A minibinder against an Rrf2 family regulator

The binder covers a mostly helical patch on an Rrf2 family transcriptional regulator from Thermodesulfatator. The patch joins the start of the target chain to a helix further along and mixes charged with nonpolar side chains.

Target sequence: MRISRATDYGVRLVVYLAEKPEQIVPRSEVAREMEIPSEFLAKIAQNLAKAGIIEIKQGRSGGYLLRRDPSELTLLEVVEALEGEICLNVCVGRPEACCLSNRCKVHLVWEAARDGLRKLLQGIPVAKLKFNFKQK

Starting binder, 89 residues: GGDDEDEDDEFYDAMMDILEALDEFEARGGDEEVVRNLIRSPRFQRVLRNKRLVRRAKRALEEEVEHAEGELAEVIRRLIRVLQRALNQ

Structure prediction before any mutation:
């Protein structure tokens, strides 16, 4: 299992905005600096805005504005805004989808693994994920 | 404006469909049925009928393919060829 391309691009967007708190950052700048084809960004940004993570500013001076404190916003929140709830197996997200779920010990392992992954991501504020490379 | 923004929403949903298809293609070990289903989908077909949208999608995929290798790159190139064929009609 791997995170989606949309989530990868969305994390890049949020991390870039976290380096520029309280600034409206143009879409073209994000696309260029984070190497995201700009046509993929619009819906990703809409989903992040719906989750309250960013605001989309209209107009010629428009772009994206981070609405959360980067020291409080977690990587988990960004990932789940784009992926939905993390589930490592169907039986974790929908236990009724498996007829063995009442007596199956394997799904408990998947639940524990999912919970461990969520706990790890919840412990990572976006502020700690700044890119360490040249910027223009 | 509202009609233009609705067209843009439909196009951006199609762009997400493309990303999801690429993710699914890799997850299924190169299952080409995923790509055929994307191409046949009504939303992708609506993009193909609008040359302005085709050019935008093609440009985005040309950028995406620069970072792809192997079977994934070949699938992206196939999508680019489908888009190019739509421009030639």
């Amino acid at each position: 299992m791997r995170i989606s391309r949309a989530t990868d691009y969305g994390v890049r967007l949020v991390v870039y905005l976290a380096e520029k708190p309280e600034q409206i950052v143009p879409r073209s700048e994000v696309a260029r600096e984070m190497e995201i084809p700009s046509e993929f960004l619009a819906k990703i940004a809409q989903n992040l805005a719906k989750a309250g993570i960013i605001e989309i500013k209209q107009g010629r001076s428009g772009g994206y504005l981070l609405r959360r404190d980067p020291s409080e916003l977690t990587l988990l929140e960004v990932v789940e805004a784009l992926e939905g709830e993390i589930c490592l197996n169907v039986c974790v997200g929908r236990p009724e989808a498996c007829c063995l779920s009442n007596r199956c010990k394997v799904h408990l392992v998947w639940e524990a693994a999912r919970d461990g992954l969520r706990k790890l991501l919840q412990g990572i504020p976006v502020a700690k994920l700044k890119f360490n490379f040249k910027q223009k | 404006g509202g009609d233009d923004e609705d067209e843009d929403d439909e196009f951006y949903d199609a762009m997400m469909d493309i990303l999801e298809a690429l993710d699914e293609f890799e997850a299924r070990g190169g299952d080409e049925e995923v790509v055929r289903n994307l191409i046949r989908s009504p939303r992708f077909q609506r993009v193909l009928r609008n040359k302005r949208l085709v050019r935008r999608a093609k440009r985005a995929l040309e950028e995406e393919v620069e970072h792809a290798e192997g079977e994934l790159a070949e699938v992206i190139r196939r999508l680019i060829r489908v888009l190019q064929r739509a421009l030639n009609q």

All structures and outcomes are computed, with binding changes reflecting a model's assessment of each interface rather than an experiment. Each variant is built from and compared with the incumbent, the best design so far. Edits are always to the binder, while residues written like R5 are the target's unless marked as the binder's.

Problem: The edits are F to L at position 11, Y to K at 12 and E to R at 64. In helix 1, the old rings rest on E39 and A42 respectively. The glutamate, in helix 4, pairs with R5, hydrogen-bonds to Y9 and touches F40. How does predicted binding compare with the incumbent's?

Solution: It is far worse, and the model cannot place the binder reliably. Arginine facing R5 plausibly turns attraction into repulsion, though the other edits may contribute.

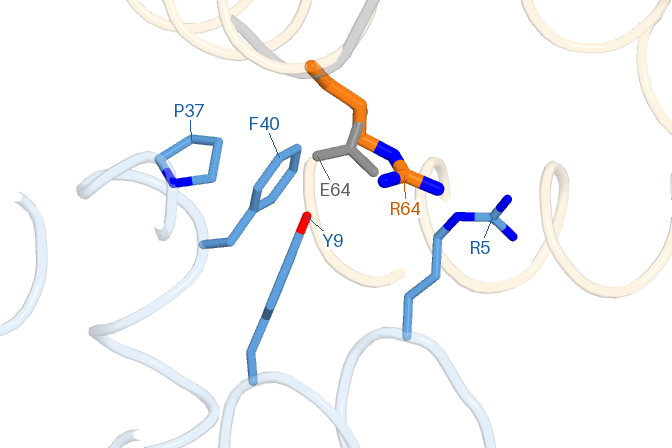
E to R at 64, overlaid on the earlier pose near R5, Y9 and F40, with old side chains gray, new ones orange and target residues blue. The close-ups each come from a single predicted structure, whose polar contacts are dashed; some don't hold up in repeat predictions, and the text doesn't count them.

Problem: Take M to L at position 15, and E to K at both 63 and 64. The methionine lies against E39 and F40, position 63 against P37, and 64 pairs with R5. Would the modelled binder bind any differently?

Solution: Yes, much more weakly, with no dependable pose. Positive charge near R5 is again a suspect.

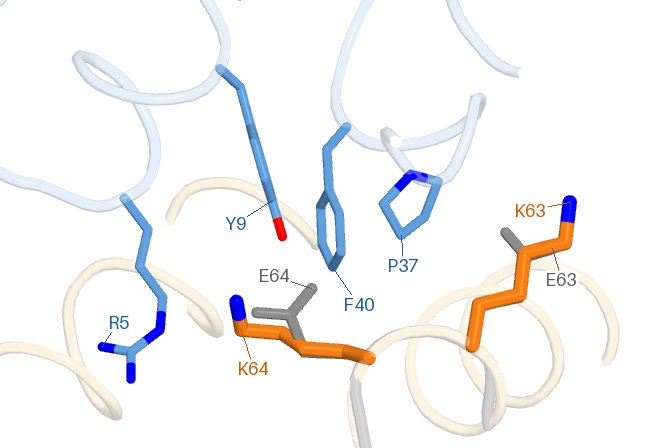
E to K at 63 and 64, overlaid on the earlier pose near R5 and P37.

Problem: Consider D to E at position 8, M to E at 16 and A to E at loop position 68. Only the methionine has steady contacts, with F40, K43 and I44. Does predicted recognition improve?

Solution: Yes, and this variant becomes the incumbent. Binder E16 lies along K43 and hydrogen-bonds to N47, binder E68 forms a salt bridge with R5, and position 8 stays free. Acids probably suit these basic neighbours, but no single edit can be credited.

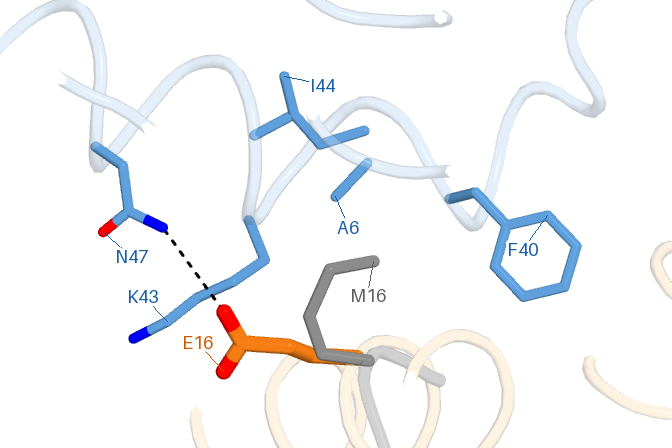
M to E at 16, with F40, K43, I44 and N47.

Problem: In helix 1, the edits are D to Q at position 9, which grazes Q46, and Y to L at 12, which hydrogen-bonds to R27 and touches A42. Is predicted binding tighter, looser or the same?

Solution: Tighter, and both edits are carried forward. The glutamine hydrogen-bonds to Q46, and the leucine packs against A42 and K43. Binder E63 gains a hydrogen bond to the S38 backbone, while binder L19 leaves Y9. Together, the gains may outweigh the lost R27 bond.

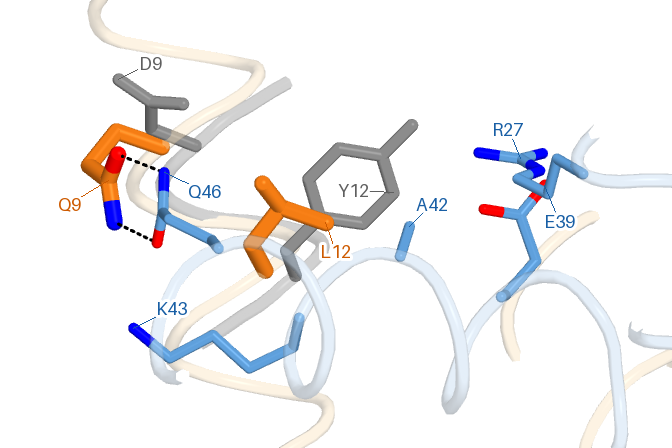
Y to L at 12 and D to Q at 9, with R27, A42, K43 and Q46.

Problem: Take D to Q at position 23, E to Y at 26 and L to Y at 61. Both acids pair with R5, the first also bonding to its backbone and the second reaching R2. The leucine brushes F40. Would you expect this to help engagement?

Solution: No, it should hinder it severely, and no trustworthy pose emerges. Removing two partners of R5 is a likely cause.

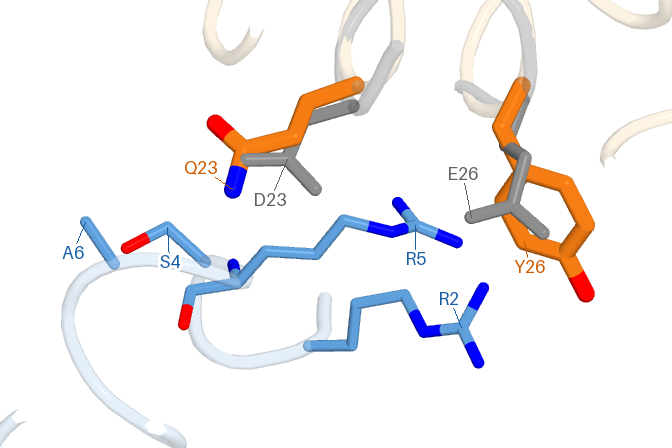
D to Q at 23 and E to Y at 26, overlaid on the earlier pose near R2 and R5.

Problem: The sole edit is L to F at position 22, where helix 1 leans on R5. How does predicted binding compare?

Solution: It is worse. The ring still touches R5, and binder L19 regains Y9, so lost contacts are no explanation. The ring may be too bulky here.

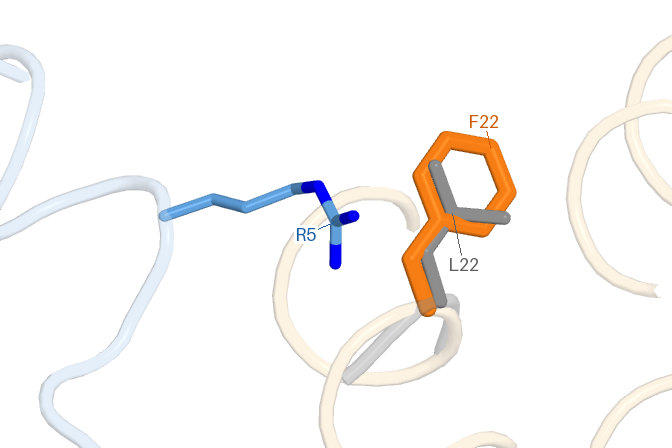
L to F at 22, beside R5.

Problem: Consider D to S at position 13, A to K at 60 and E to K at 64. The acids pair with K43 and R5 respectively, and the alanine sits against F40. Would modelled binding differ?

Solution: Yes, it is far weaker, without a credible pose. Two salt bridges are given up, and lysine may crowd F40.

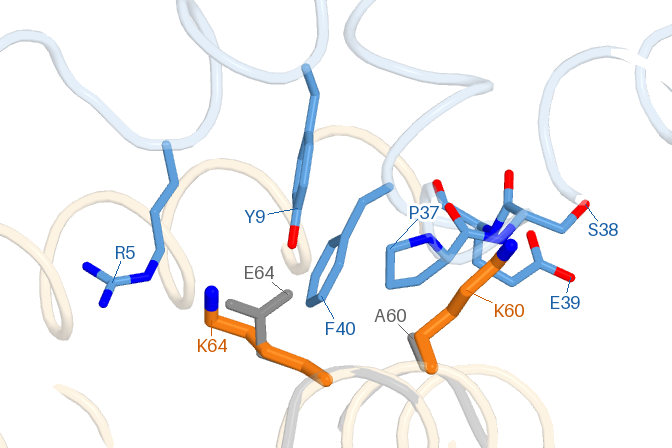
E to K at 64 and A to K at 60, overlaid on the earlier pose near R5 and F40.

Problem: The edits are E to R at position 16, which contacts K43 and N47, and L to I at 22, against R5. Does predicted recognition improve?

Solution: No, it worsens greatly. Isoleucine keeps the R5 contact, but arginine loses the N47 bond and brings positive charge close to K43, making it the likelier culprit.

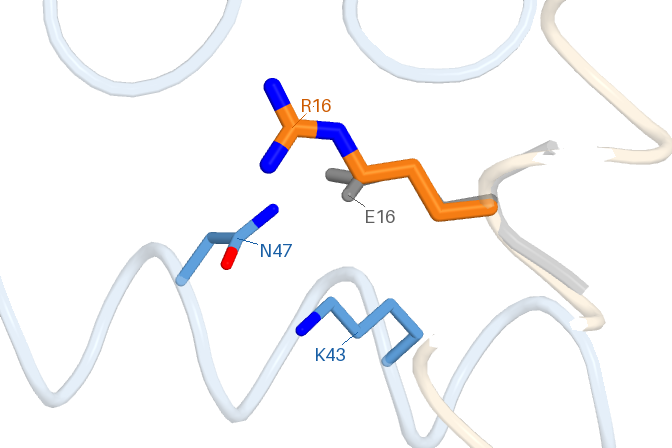
E to R at 16, with K43 and N47.

Problem: Take L to H at position 12, against A42 and K43, and D to N at 13, paired with K43. What is the predicted verdict: tighter, looser or the same?

Solution: About the same, so the incumbent stays. Histidine keeps A42, and asparagine hydrogen-bonds to K43. Binder L19 regains Y9 as binder E63 loses its S38 bond. A neutral polar partner for K43 seems adequate.

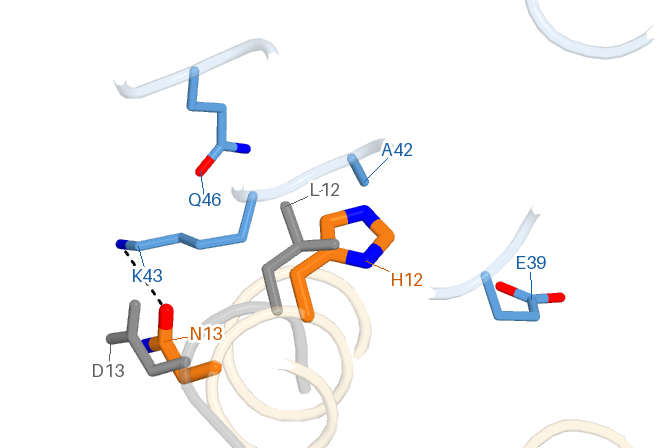
L to H at 12 and D to N at 13, with A42 and K43.

Problem: The edits are E to F at position 16, E to I at 26 and A to F at 60. The old residues meet K43 and N47, R2 and R5, and F40, respectively. Would you expect better engagement?

Solution: No, it should suffer badly, and the binder's placement is uncertain. Nonpolar groups cannot replace the acids' polar bonds, and a ring at 60 may not fit.

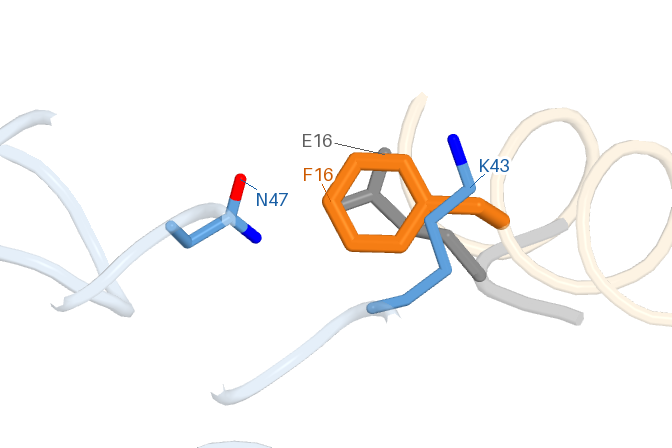
E to F at 16, with K43 and N47.

Problem: Following Q to N at position 9, which hydrogen-bonds to Q46, how does predicted binding compare?

Solution: It is comparable, and the incumbent stands. The shorter amide still reaches Q46, so either length appears to serve. Binder E8 comes near the like-charged E39, without evident overall cost.

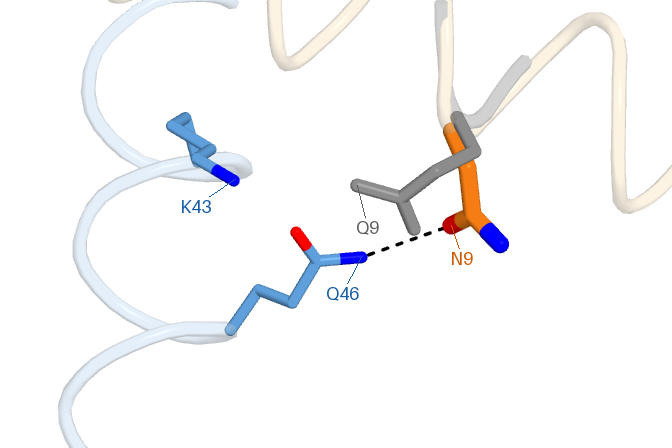
Q to N at 9, with K43 and Q46.

Problem: Consider D to Y at position 23 and E to V at 26, both partners of R5, with A to Y at 60, against F40. Would modelled binding change?

Solution: Yes, it is much weaker, in a different pose. Position 23 now meets K50, 26 has no steady partner, and 60 only skims E39 and K43. The lost acids may have anchored the original orientation.

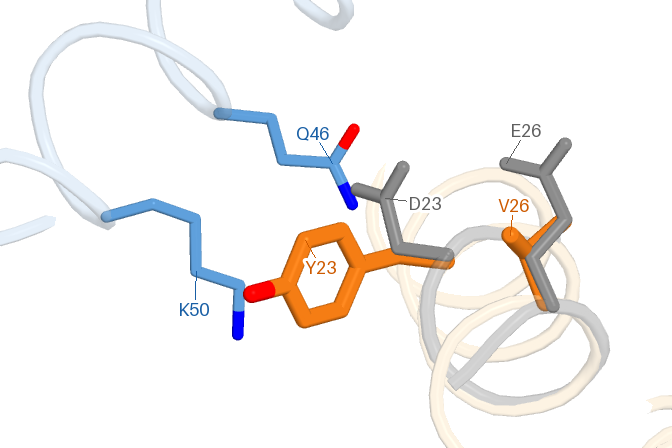
D to Y at 23 and E to V at 26, with the old binder overlaid on the new pose near Q46 and K50.

Problem: Does L to V at position 72, in helix 5 and scarcely touching R5, improve predicted recognition?

Solution: Yes, and this variant becomes the incumbent. Valine also just grazes R5, while binder E64 now packs against Y9. The smaller side chain may let its neighbours settle, but the contacts explain little.

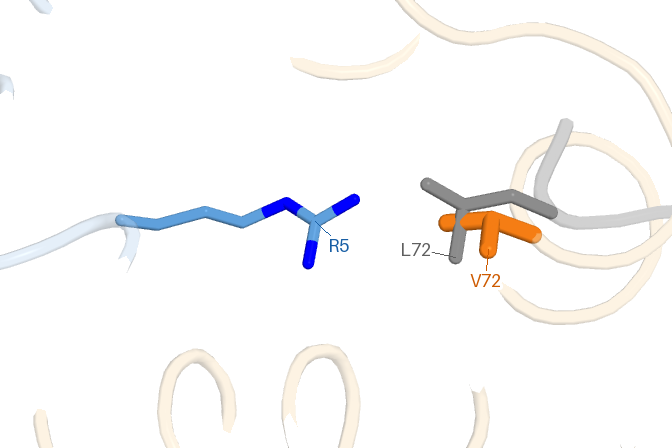
L to V at 72, near R5.

Problem: Take E to W at position 16, beside K43 and N47, and L to F at 19, against R5, A6 and F40. Is predicted binding tighter, looser or the same?

Solution: Far looser. Tryptophan spreads over A6, F40, K43, I44 and N47, but phenylalanine keeps only F40. Binder M15 and I18 lose F40, and the methionine also loses E39. The large rings seem to displace existing packing.

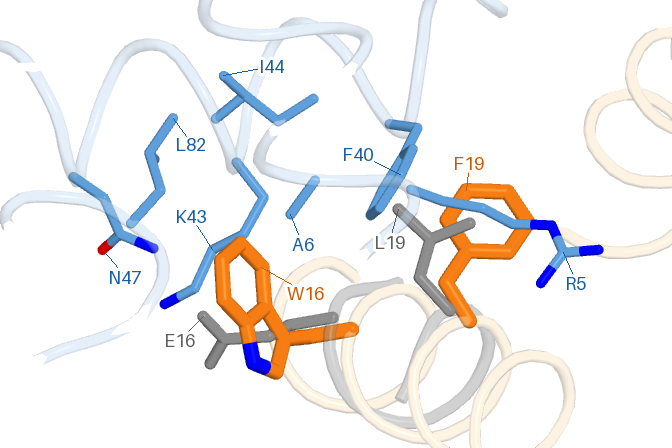
E to W at 16 and L to F at 19, with A6, F40, K43 and I44.

Problem: The edits are M to Q at position 15, against E39 and F40, and V to E at 72, at the fringe of R5. Would you expect them to help?

Solution: No, they should hinder engagement greatly. Glutamine keeps only F40, and glutamate makes no salt bridge. Binder L61 gains F40 and binder H67 gains E35, but making two nonpolar positions polar probably costs more.

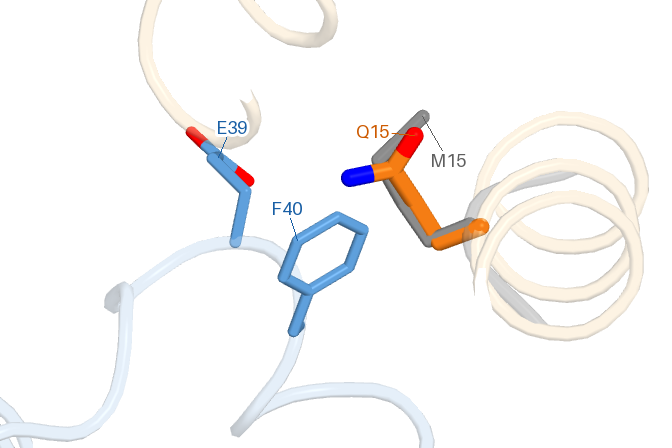
M to Q at 15, with E39 and F40.

Problem: Following E to D at position 26, paired with R2 and R5, and A to V at 60, against F40, how does predicted binding compare?

Solution: It is worse, although both salt bridges survive. Valine adds contact with E39, binder R56 stops packing there, and binder E8 nears that like charge. Binder L22 gains a backbone hydrogen bond with R5. Crowding at 60 or shorter reach at 26 could be responsible.

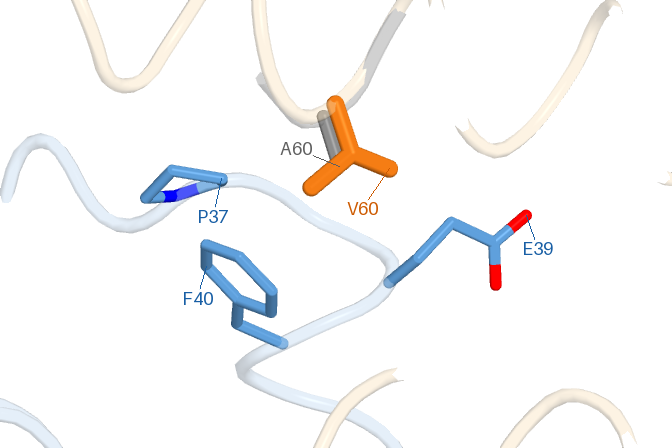
A to V at 60, with P37, E39 and F40.

Problem: Would L to V at position 12, against A42 and K43, alter modelled binding?

Solution: Essentially no, and the incumbent remains. Valine keeps both contacts, while binder L19 regains Y9 and binder E16 loses its N47 bond. Position 12 appears to tolerate a smaller side chain.

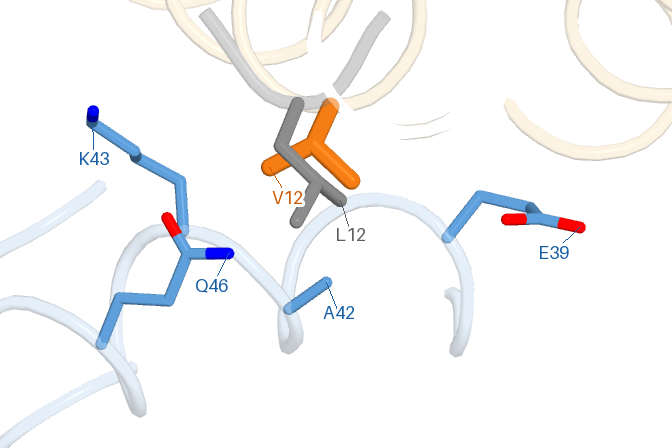
L to V at 12, with A42 and K43.

Problem: Consider R to Y at position 56, H to N at 67 and V to E at 72. The arginine, in helix 4, pairs with E39, while the others lightly touch E35 and R5 respectively. Does predicted recognition improve?

Solution: No, it worsens sharply. Tyrosine touches E39 but cannot form a salt bridge, and the other contacts stay marginal. The lost charge pair or the acid at 72 may be to blame.

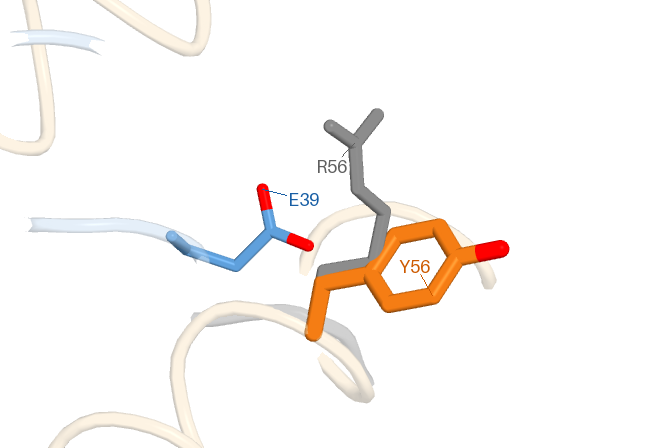
R to Y at 56, beside E39.

Problem: Take L to D at position 22, against R5, and E to Y at 26, paired with R2 and R5. Is predicted binding tighter, looser or the same?

Solution: Much looser. The new aspartate pairs with R5, but binder D23 loses that salt bridge and tyrosine merely rests on R2. Packing shifts around F40, and binder E16 gains a salt bridge to K43. The placement of acids around R5 seems to matter, beyond their charge alone.

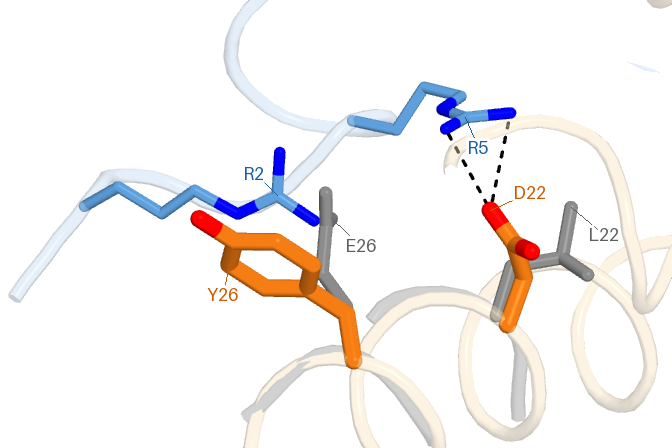
E to Y at 26 and L to D at 22, with R2 and R5.

The best design carries binder residues E8, Q9, L12, E16, E68 and V72. It is predicted to bind far better than the start, with a confidently modelled interface.

Final sequence: GGDDEDEEQEFLDAMEDILEALDEFEARGGDEEVVRNLIRSPRFQRVLRNKRLVRRAKRALEEEVEHEEGEVAEVIRRLIRVLQRALNQ

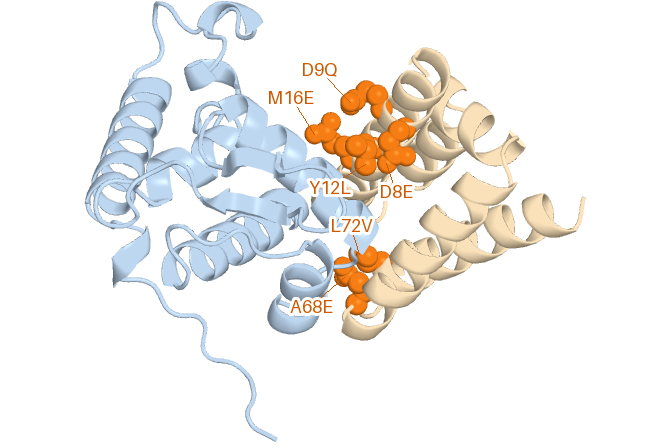
The final complex, with the target pale blue, the binder pale orange and side chains changed from the start as orange spheres.

The predictions favor acids at binder positions 23, 26, 64 and 68 around R5, with 26 also reaching R2, and arginine at 56 opposite E39. Around F40 they favor nonpolar packing from binder M15, I18, L19 and a small A60. Leucine suits 22, and valine suits 72.

Along K43, Q46 and N47, they favor glutamate at 16, an amide at 9, aspartate or asparagine at 13, and leucine or valine at 12, where histidine also appears tolerated.

They disfavor positive charge at 16 or 64, loss of the acids at 23 and 26, rings at 16, 19, 22 or 60, and glutamate at 72. Of these warnings, only phenylalanine at 22 is tested alone, so the rest are inferences from combined edits.